How does an antibody grip a surface that mixes charged side chains, exposed backbone and small greasy patches? This site on thioredoxin from Pseudomonadota poses that problem: burying its nonpolar parts pays, but each polar group stripped of water needs a new partner.

The target sequence: MTDPRFTPVTEATFAERVLQARQPVLVKFEADWCGPCKVMAPVLGEIAEEYGPELTVATVDIDQNASLPHRYGVRGVPTMLLFKDGQVVGQKVGVTPKADVVAMLEETLRA

The starting antibody Fv: VH: QVQLVQSGAEVKKPGSSVKVSCKASGGTFNNYRVHWVRQAPGQGLEWMGEILPIFGTTDYNQRFKGRVTITADESTSTAYMELSSLRSEDTAVYYCARIPLGDDIGLDVIWGQGTLVTVSS VL: DIVMTQTPLSLSVTPGQPASISCRSSQSVLYSNGVSFLHWYLQKPGQSPQLLIYEASNRASGVPDRFSGSGSGTDFTLKISRVEAEDVGVYYCMQDFKFPPTFGQGTKLEIK

Co-folded model of the target and the binder:
């Protein structure tokens, strides 16, 4: 079951849902076999709730959408990329404390 | 227009190191992938490694066995490639190239003019 | 490493005539979504390489439509429908499907 707080994104929808989005998008690259991705999910769920319409939290399954990690240099999962105005403005690799993700978001949202 | 301007030709002795620079004149390396490729005289192209300057993450061709180090300085829009423990076989023209992060390779691919490094005793 | 083998290694063409260059990879470079991570570069005399074709068949920005790429998986072809004087140089195929990226040996195109 997908988490309703997250927006699933594919190669076909990436431009519309991430690059052309009006608000910043935090994209989590993940895979079904990735245990640490499950650790990170509740952290990002809290962030999605707390930021509301200011932020979209999106997910990309790297096994079904391998061109995306290739094109963005994503080498492992989970990886979070922060997009603003179609550009990558931040990255967190691996399990990351909520405070560190929030710090990155605050820098971007308040810039 | 953006140009990648590389440092000048160098003559080096075996066992020494060389550091080649690649400056984005009129542009940046933010949100670009920077690749280094070399070409020995009369030979084909050989991929050496890459850096994603916004994050500082690198990947290297294992053929160089840790002799290559790629770095970037965002404040000067300059990428660097250092090759250590030079051998005569490292005589080549060294190219940098940038490719937009996330785009198909064919958009806005820009190459530097090349830097000849000659390794001789 | 994936070995990229080009044929022919040298090609001499009368202006206005077609040219065709083959590239074969030692392993498939086709991803399950139908994209082949195979690219073509031209290095004109005295110049840096320039991208011609990306992902097997897409022309890079500014590349004339007389250049076309085709193929999938392991067998790829670059075609020039009518060779012009400015097309001289060395053509390389390159894969970036598996690390490390690798180039073919190059095909030198000359005008008769």
């Amino acid at each position: 079951m997908t988490d309703p707080r997250f927006t699933p994104v594919t190669e076909a929808t990436f431009a519309e849902r991430v690059l052309q989005a009006r608000q910043p998008v935090l994209v989590k690259f993940e895979a079904d076999w990735c245990g640490p991705c499950k650790v990170m999910a509740p952290v990002l769920g809290e962030i999605a709730e707390e930021y509301g319409p200011e932020l979209t939290v999106a997910t990309v399954d790297i096994d079904q959408n391998a061109s995306l990690p290739h094109r963005y240099g994503v080498r492992g999962v989970p990886t979070m990329l922060l997009f603003k105005d179609g550009q990558v403005v931040g990255q967190k690799v691996g399990v990351t404390p909520k405070a560190d993700v929030v710090a990155m978001l605050e820098e971007t949202l308040r810039a | 227009q953006v140009q990648l301007v590389q440092s000048g030709a160098e003559v080096k002795k075996p066992g020494s190191s060389v550091k080649v620079s690649c400056k984005a004149s009129g542009g940046t390396f933010n949100n670009y992938r920077v690749h280094w490729v070399r070409q020995a005289p009369g030979q084909g192209l050989e991929w050496m490694g890459e850096i994603l300057p916004i994050f500082g993450t690198t990947d290297y061709n294992q053929r160089f066995k840790g002799r290559v180090t790629i770095t970037a300085d965002e404040s000067t829009s300059t990428a660097y490639m250092e090759l250590s423990s030079l051998r005569s076989e490292d005589t080549a023209v060294y190219y940098c190239a940038r490719i937009p992060l996330g785009d198909d390779i064919g958009l806005d691919v820009i190459w530097g003019q090349g830097t000849l490094v000659t390794v001789s005793s | 490493d994936i070995v990229m083998t080009q044929t022919p290694l040298s090609l001499s063409v009368t202006p206005g005539q077609p040219a065709s260059i083959s590239c074969r990879s030692s392993q498939s470079v086709l991803y399950s979504n139908g994209v082949s991570f195979l690219h073509w570069y031209l290095q004109k005399p005295g110049q840096s390489p320039q991208l011609l074709i990306y992902e097997a068949s897409n022309r890079a920005s500014g590349v004339p439509d007389r250049f076309s790429g085709s193929g999938s998986g392991t067998d790829f072809t670059l075609k020039i429908s009518r060779v012009e004087a400015e097309d001289v140089g060395v053509y390389y195929c390159m894969q970036d499907f598996k690390f490390p990226p690798t180039f073919g040996q190059g095909t030198k195109l000359e005008i008769k």

Every structure and binding effect here is computed, not measured. Antibody residues are labelled heavy or light and numbered sequentially along each chain; all other residues are the target's. Each round mutates the baseline, the best design so far.

Q: Heavy Asp103 and Asp104 only graze the target's Arg71. After mutating heavy aspartate 103 to proline and heavy aspartate 104 to isoleucine, how well does the antibody bind?

A: Better, by prediction, and this becomes the baseline. Heavy Pro103 rests against Leu19, Arg71 and Tyr72, while heavy Ile104 stays peripheral. The new packing plausibly outweighs a lost salt bridge between heavy Glu50 and Arg75, though the mutations are not tested separately.

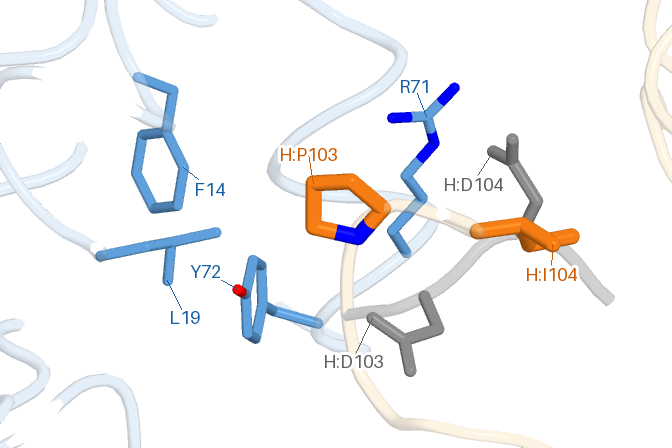
Heavy aspartate 103 to proline and aspartate 104 to isoleucine (old gray, new orange), with target Leu19, Arg71 and Tyr72 in blue. These views use one predicted model apiece and draw its polar contacts as dashes; some don't hold up in repeat predictions, and the text doesn't count them.

Q: Heavy Arg33 hydrogen-bonds to the backbone of His70 and Arg71, and light Asn33 to Glu11. Is binding better with heavy arginine 33 to leucine and light asparagine 33 to glycine, or not?

A: Not better: it is predicted to be far worse. No reliable pose emerges, perhaps because neither replacement can make those side-chain hydrogen bonds.

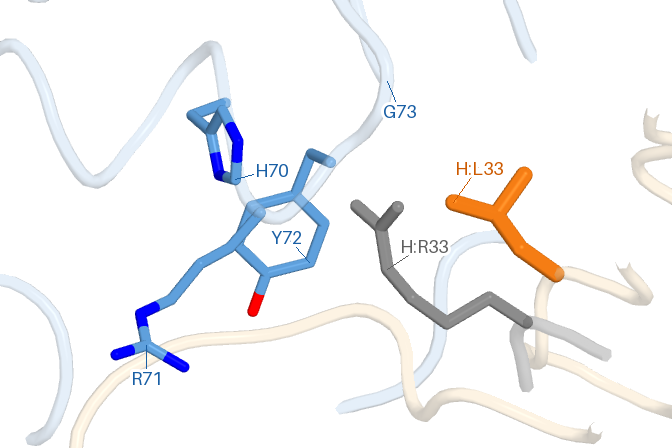
Heavy arginine 33 to leucine, beside target His70 and Arg71.

Q: Heavy Asn31 hydrogen-bonds to Gln87 and the Val88 backbone, while light Ser32 brushes Gln64. Could heavy asparagine 31 to leucine with light serine 32 to threonine weaken the interaction?

A: Yes, the expected weakening is large, and the antibody cannot be placed confidently. Leucine's lack of an amide is a likely contributor.

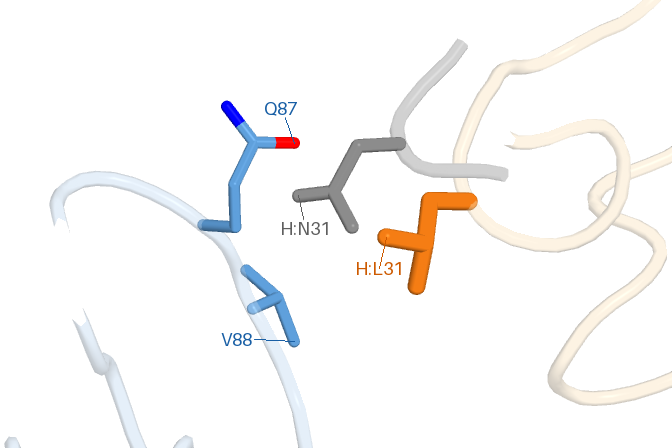
Heavy asparagine 31 to leucine, overlaid on the earlier pose beside target Gln87 and Val88.

Q: Heavy Phe55 touches Leu81, Val88 and Gln91; light Tyr31 touches Ala66 and Ser67; light Phe37 covers Ser67, His70 and Arg71. Before we order heavy phenylalanine 55 to leucine, light tyrosine 31 to asparagine and light phenylalanine 37 to tyrosine, does the combination hurt?

A: Yes, modelled binding suffers badly. Heavy Leu55 misses Val88, light Asn31 hardly reaches the target, and light Tyr37 has no lasting contact. The salt bridge from light Glu55 to Arg71 also disappears, suggesting a broadly loosened interface.

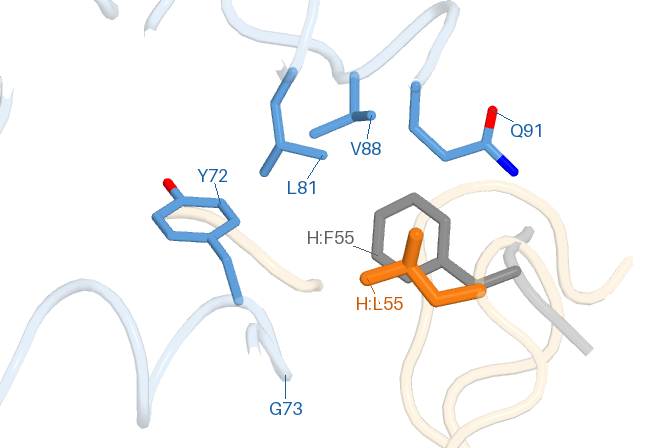
Heavy phenylalanine 55 to leucine, beside target Leu81, Val88 and Gln91.

Q: Is light phenylalanine 37 to tyrosine alone, changing the ring over Ser67, His70 and Arg71, an improvement or a regression?

A: A predicted regression. Light Tyr37 keeps only the His70 contact, so the added hydroxyl may fit poorly here.

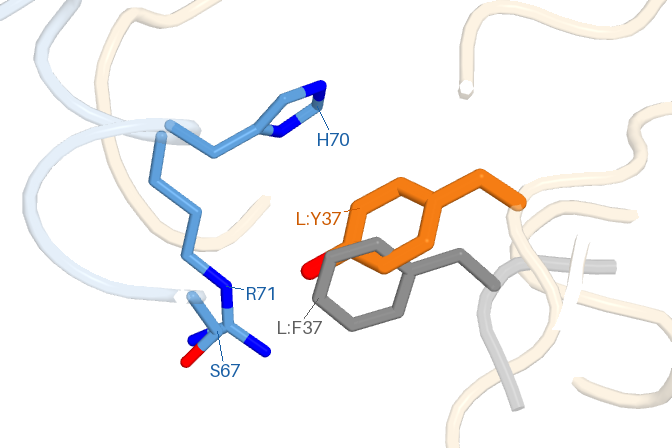
Light phenylalanine 37 to tyrosine, beside target Ser67, His70 and Arg71.

Q: After heavy asparagine 31 to glutamate, which replaces the amide bonded to Gln87 and Val88, how well does the antibody bind?

A: Far less well, the prediction says, with no trustworthy pose. Glutamate is longer, charged and unable to donate a side-chain hydrogen bond, any of which could spoil the pairing.

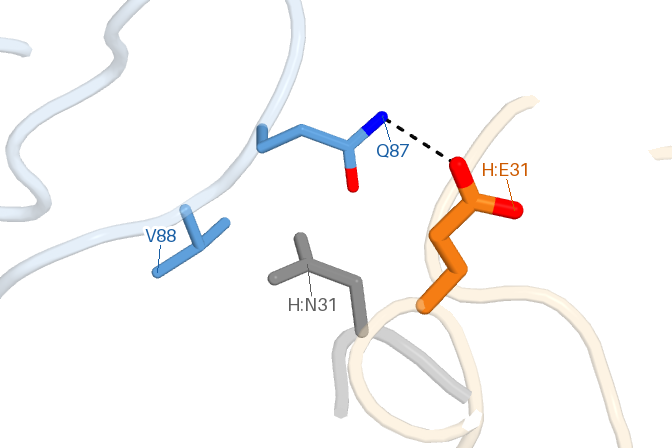
Heavy asparagine 31 to glutamate, beside target Gln87 and Val88.

Q: Heavy Leu101 leans on Tyr72, and light Asn33 bonds to Glu11. Is binding better after heavy leucine 101 to tryptophan and light asparagine 33 to lysine?

A: No, computed binding is much worse. Tryptophan may be too bulky, or lysine unwelcome despite the nearby glutamate, but without a dependable pose the cause stays open.

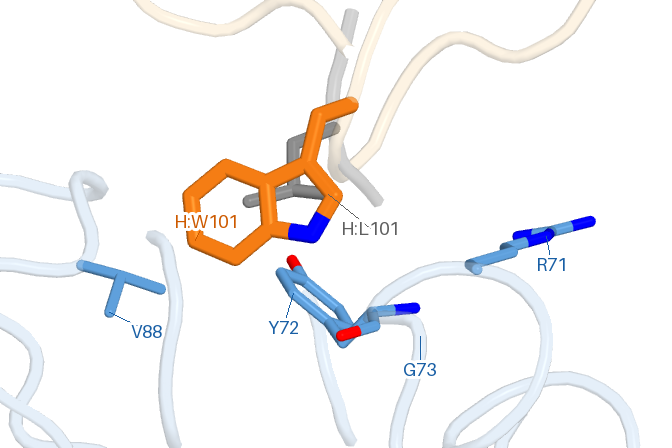
Heavy leucine 101 to tryptophan, beside target Tyr72 and Val88.

Q: Heavy Arg33 holds the backbone of His70 and Arg71, while light Tyr31 and Phe37 lie along the stretch from Ala66 to Arg71. Could heavy arginine 33 to leucine, light tyrosine 31 to histidine and light phenylalanine 37 to tyrosine weaken the interaction?

A: Yes, severely, according to the prediction, and no clear pose is found. Losing the arginine's bonds probably compounds the cost already seen for light Tyr37.

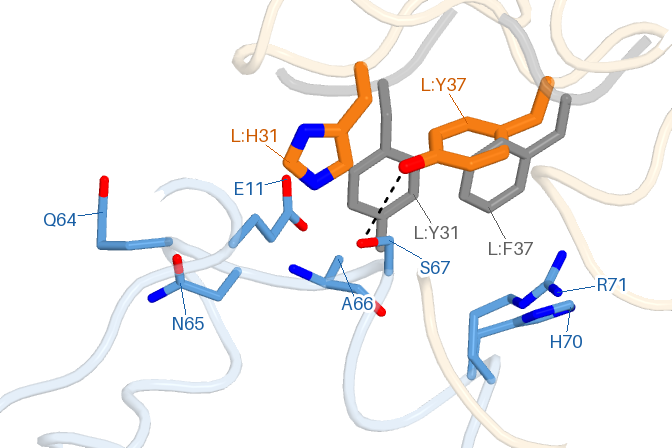
Light tyrosine 31 to histidine and phenylalanine 37 to tyrosine, beside target Ala66, Ser67 and His70.

Q: Light Asn33 sits against Glu11 and hydrogen-bonds to it. Before light asparagine 33 to aspartate goes on an order sheet, does it hurt binding?

A: No, it is predicted to help, and it joins the baseline. Light Asp33 trades the Glu11 bond for bonds to the Ser67 side chain and the backbone of Ala66 and Ser67. These residues begin a helix, where free backbone NH groups likely welcome a carboxylate. Light Ser32 also gains a bond to the Asp63 backbone.

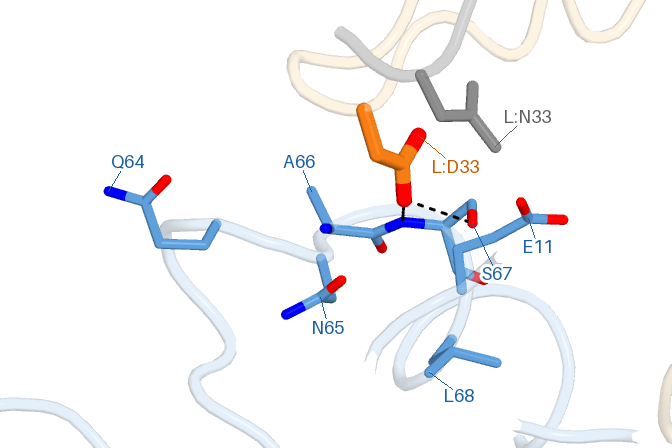
Light asparagine 33 to aspartate, beside target Glu11, Ala66 and Ser67.

Q: Heavy Phe29 makes no stable target contact, while light Tyr31 now touches Ala66 and Ser67 and bonds to His70. Is heavy phenylalanine 29 to leucine with light tyrosine 31 to threonine an improvement or a regression?

A: A computed improvement, so both carry forward. Light Thr31 touches only Ala66, heavy Leu29 stays off the target, and heavy Gly102 gains a backbone bond to Arg71. The loops may settle better, but the mutated residues' own contacts do not explain the gain.

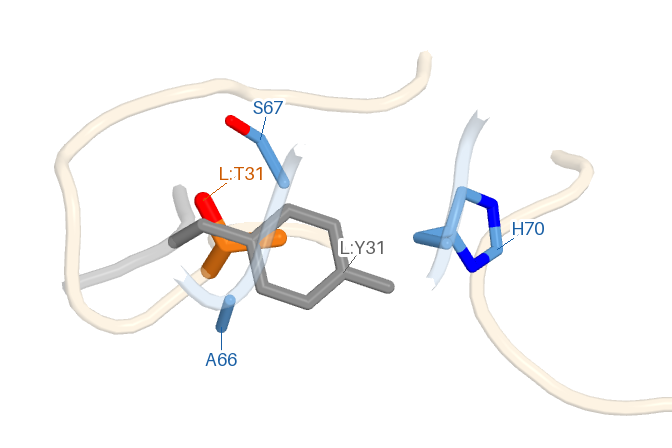
Light tyrosine 31 to threonine, beside target Ala66, Ser67 and His70.

Q: Heavy Asn31 bonds to Gln87 and Val88, light Thr31 touches Ala66, and light Asp33 caps the helix. How well does the antibody bind after heavy asparagine 31 to glutamine, light threonine 31 to tyrosine and light aspartate 33 to asparagine?

A: It is expected to bind far less well. Heavy Gln31 keeps the Val88 bond but drops the one to Gln87, and light Asn33 returns to Glu11. Light Tyr31 regains Ser67, which apparently cannot offset the lost hydrogen bonds.

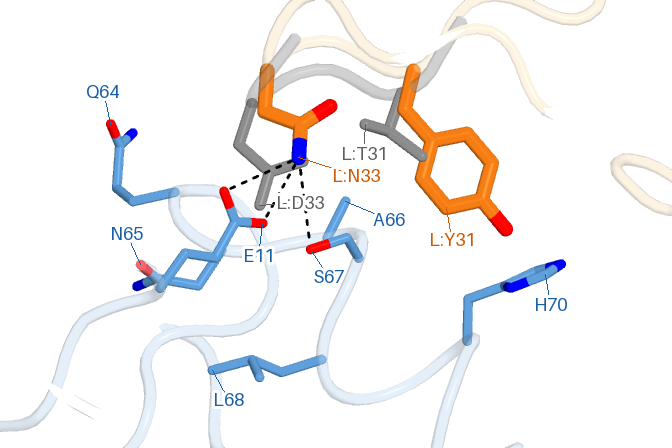
Light aspartate 33 to asparagine and threonine 31 to tyrosine, beside target Glu11, Ala66 and Ser67.

Q: Heavy Arg33 and light Asp33 both bond to target backbone, and light Thr31 meets Ala66. Is binding better with heavy arginine 33 to leucine, light threonine 31 to tyrosine and light aspartate 33 to glycine, or not?

A: No, it is modelled as far worse, without a convincing pose. Removing two backbone anchors together is a plausible cause.

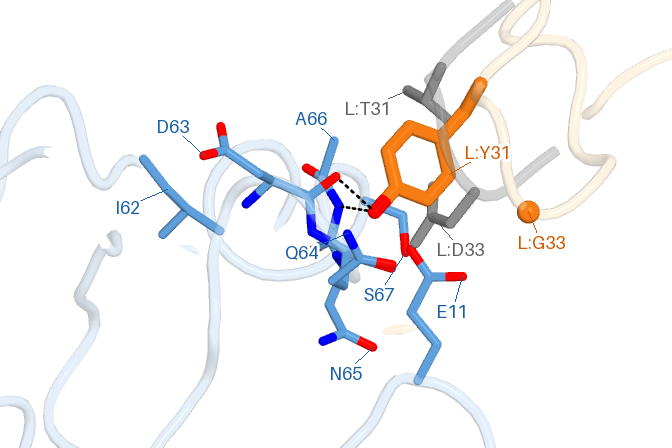
Light threonine 31 to tyrosine and aspartate 33 to glycine, beside target Asn65, Ala66 and Ser67.

Q: Heavy Leu52 skims Tyr72 and Gly73, while heavy Val34 and Ile104 have no persistent target contact. Could heavy valine 34 to isoleucine, leucine 52 to isoleucine and isoleucine 104 to aspartate weaken the interaction?

A: Unlikely; they are predicted to strengthen it, and all three enter the baseline. Heavy Ile52 just brushes Gly73 and the other two remain off the target, but heavy Ile54 now meets Val88, suggesting an indirect effect. The return of heavy Asp104 also hints that proline drove the first round's gain.

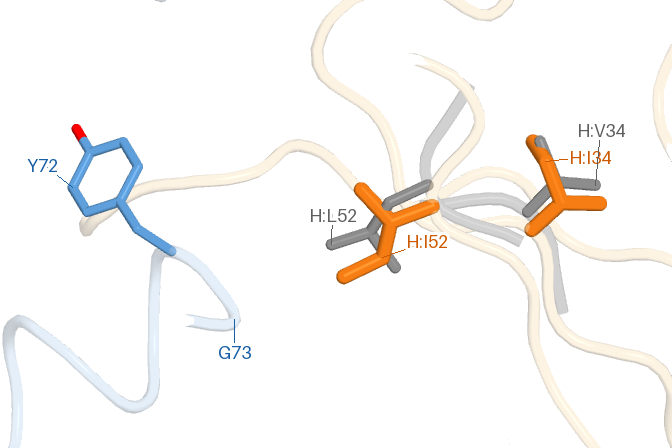
Heavy leucine 52 to isoleucine and valine 34 to isoleucine, with target Tyr72 and Gly73.

Q: Light Asp33 bonds to Ser67, and light Phe37 covers Ser67, His70 and Arg71. Before ordering light aspartate 33 to glycine with light phenylalanine 37 to tyrosine, should we expect binding to suffer?

A: Yes, the predicted loss is large. Light Tyr37 keeps all three contacts this time, but light Gly33 merely grazes Glu11, and light Thr31 and Val35 lose their hold on the helix. The missing cap probably matters, though tyrosine also hurts on its own.

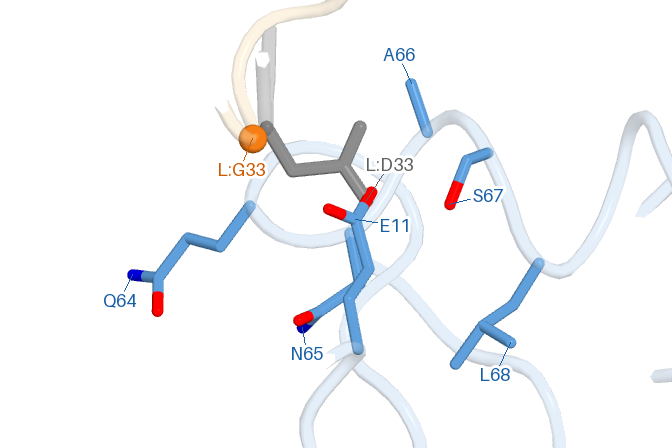
Light aspartate 33 to glycine, beside target Glu11, Ala66 and Ser67.

The best design is the one from round thirteen, with a confidently modelled interface and far better predicted binding than the start: VH: QVQLVQSGAEVKKPGSSVKVSCKASGGTLNNYRIHWVRQAPGQGLEWMGEIIPIFGTTDYNQRFKGRVTITADESTSTAYMELSSLRSEDTAVYYCARIPLGPDIGLDVIWGQGTLVTVSS VL: DIVMTQTPLSLSVTPGQPASISCRSSQSVLTSDGVSFLHWYLQKPGQSPQLLIYEASNRASGVPDRFSGSGSGTDFTLKISRVEAEDVGVYYCMQDFKFPPTFGQGTKLEIK

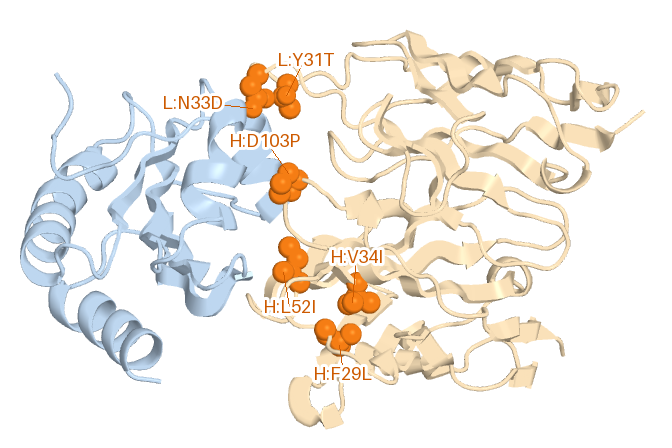
The final complex, with the target pale blue, the antibody pale orange and side chains that differ from the start as orange spheres.

The predictions favor polar side chains that grip this target's backbone: aspartate at light 33 for the helix start at Ser67, asparagine at heavy 31 for Val88 and neighbouring Gln87, and arginine at heavy 33 for His70 and Arg71, though that arginine is only ever replaced alongside other mutations.

Around these they favor nonpolar packing: heavy Pro103 and Leu101 at Tyr72, heavy Ile54 and Phe55 at Val88, and light Phe37 across Ser67, His70 and Arg71. Small threonine serves at light 31. Two acids complete the modelled interface, heavy Asp59 pairing with Arg75 and light Glu55 with Arg71.

They argue most directly against glutamate at heavy 31 and tyrosine at light 37. Combinations that remove a backbone anchor, shrink heavy 55 or enlarge heavy 101 also fare poorly.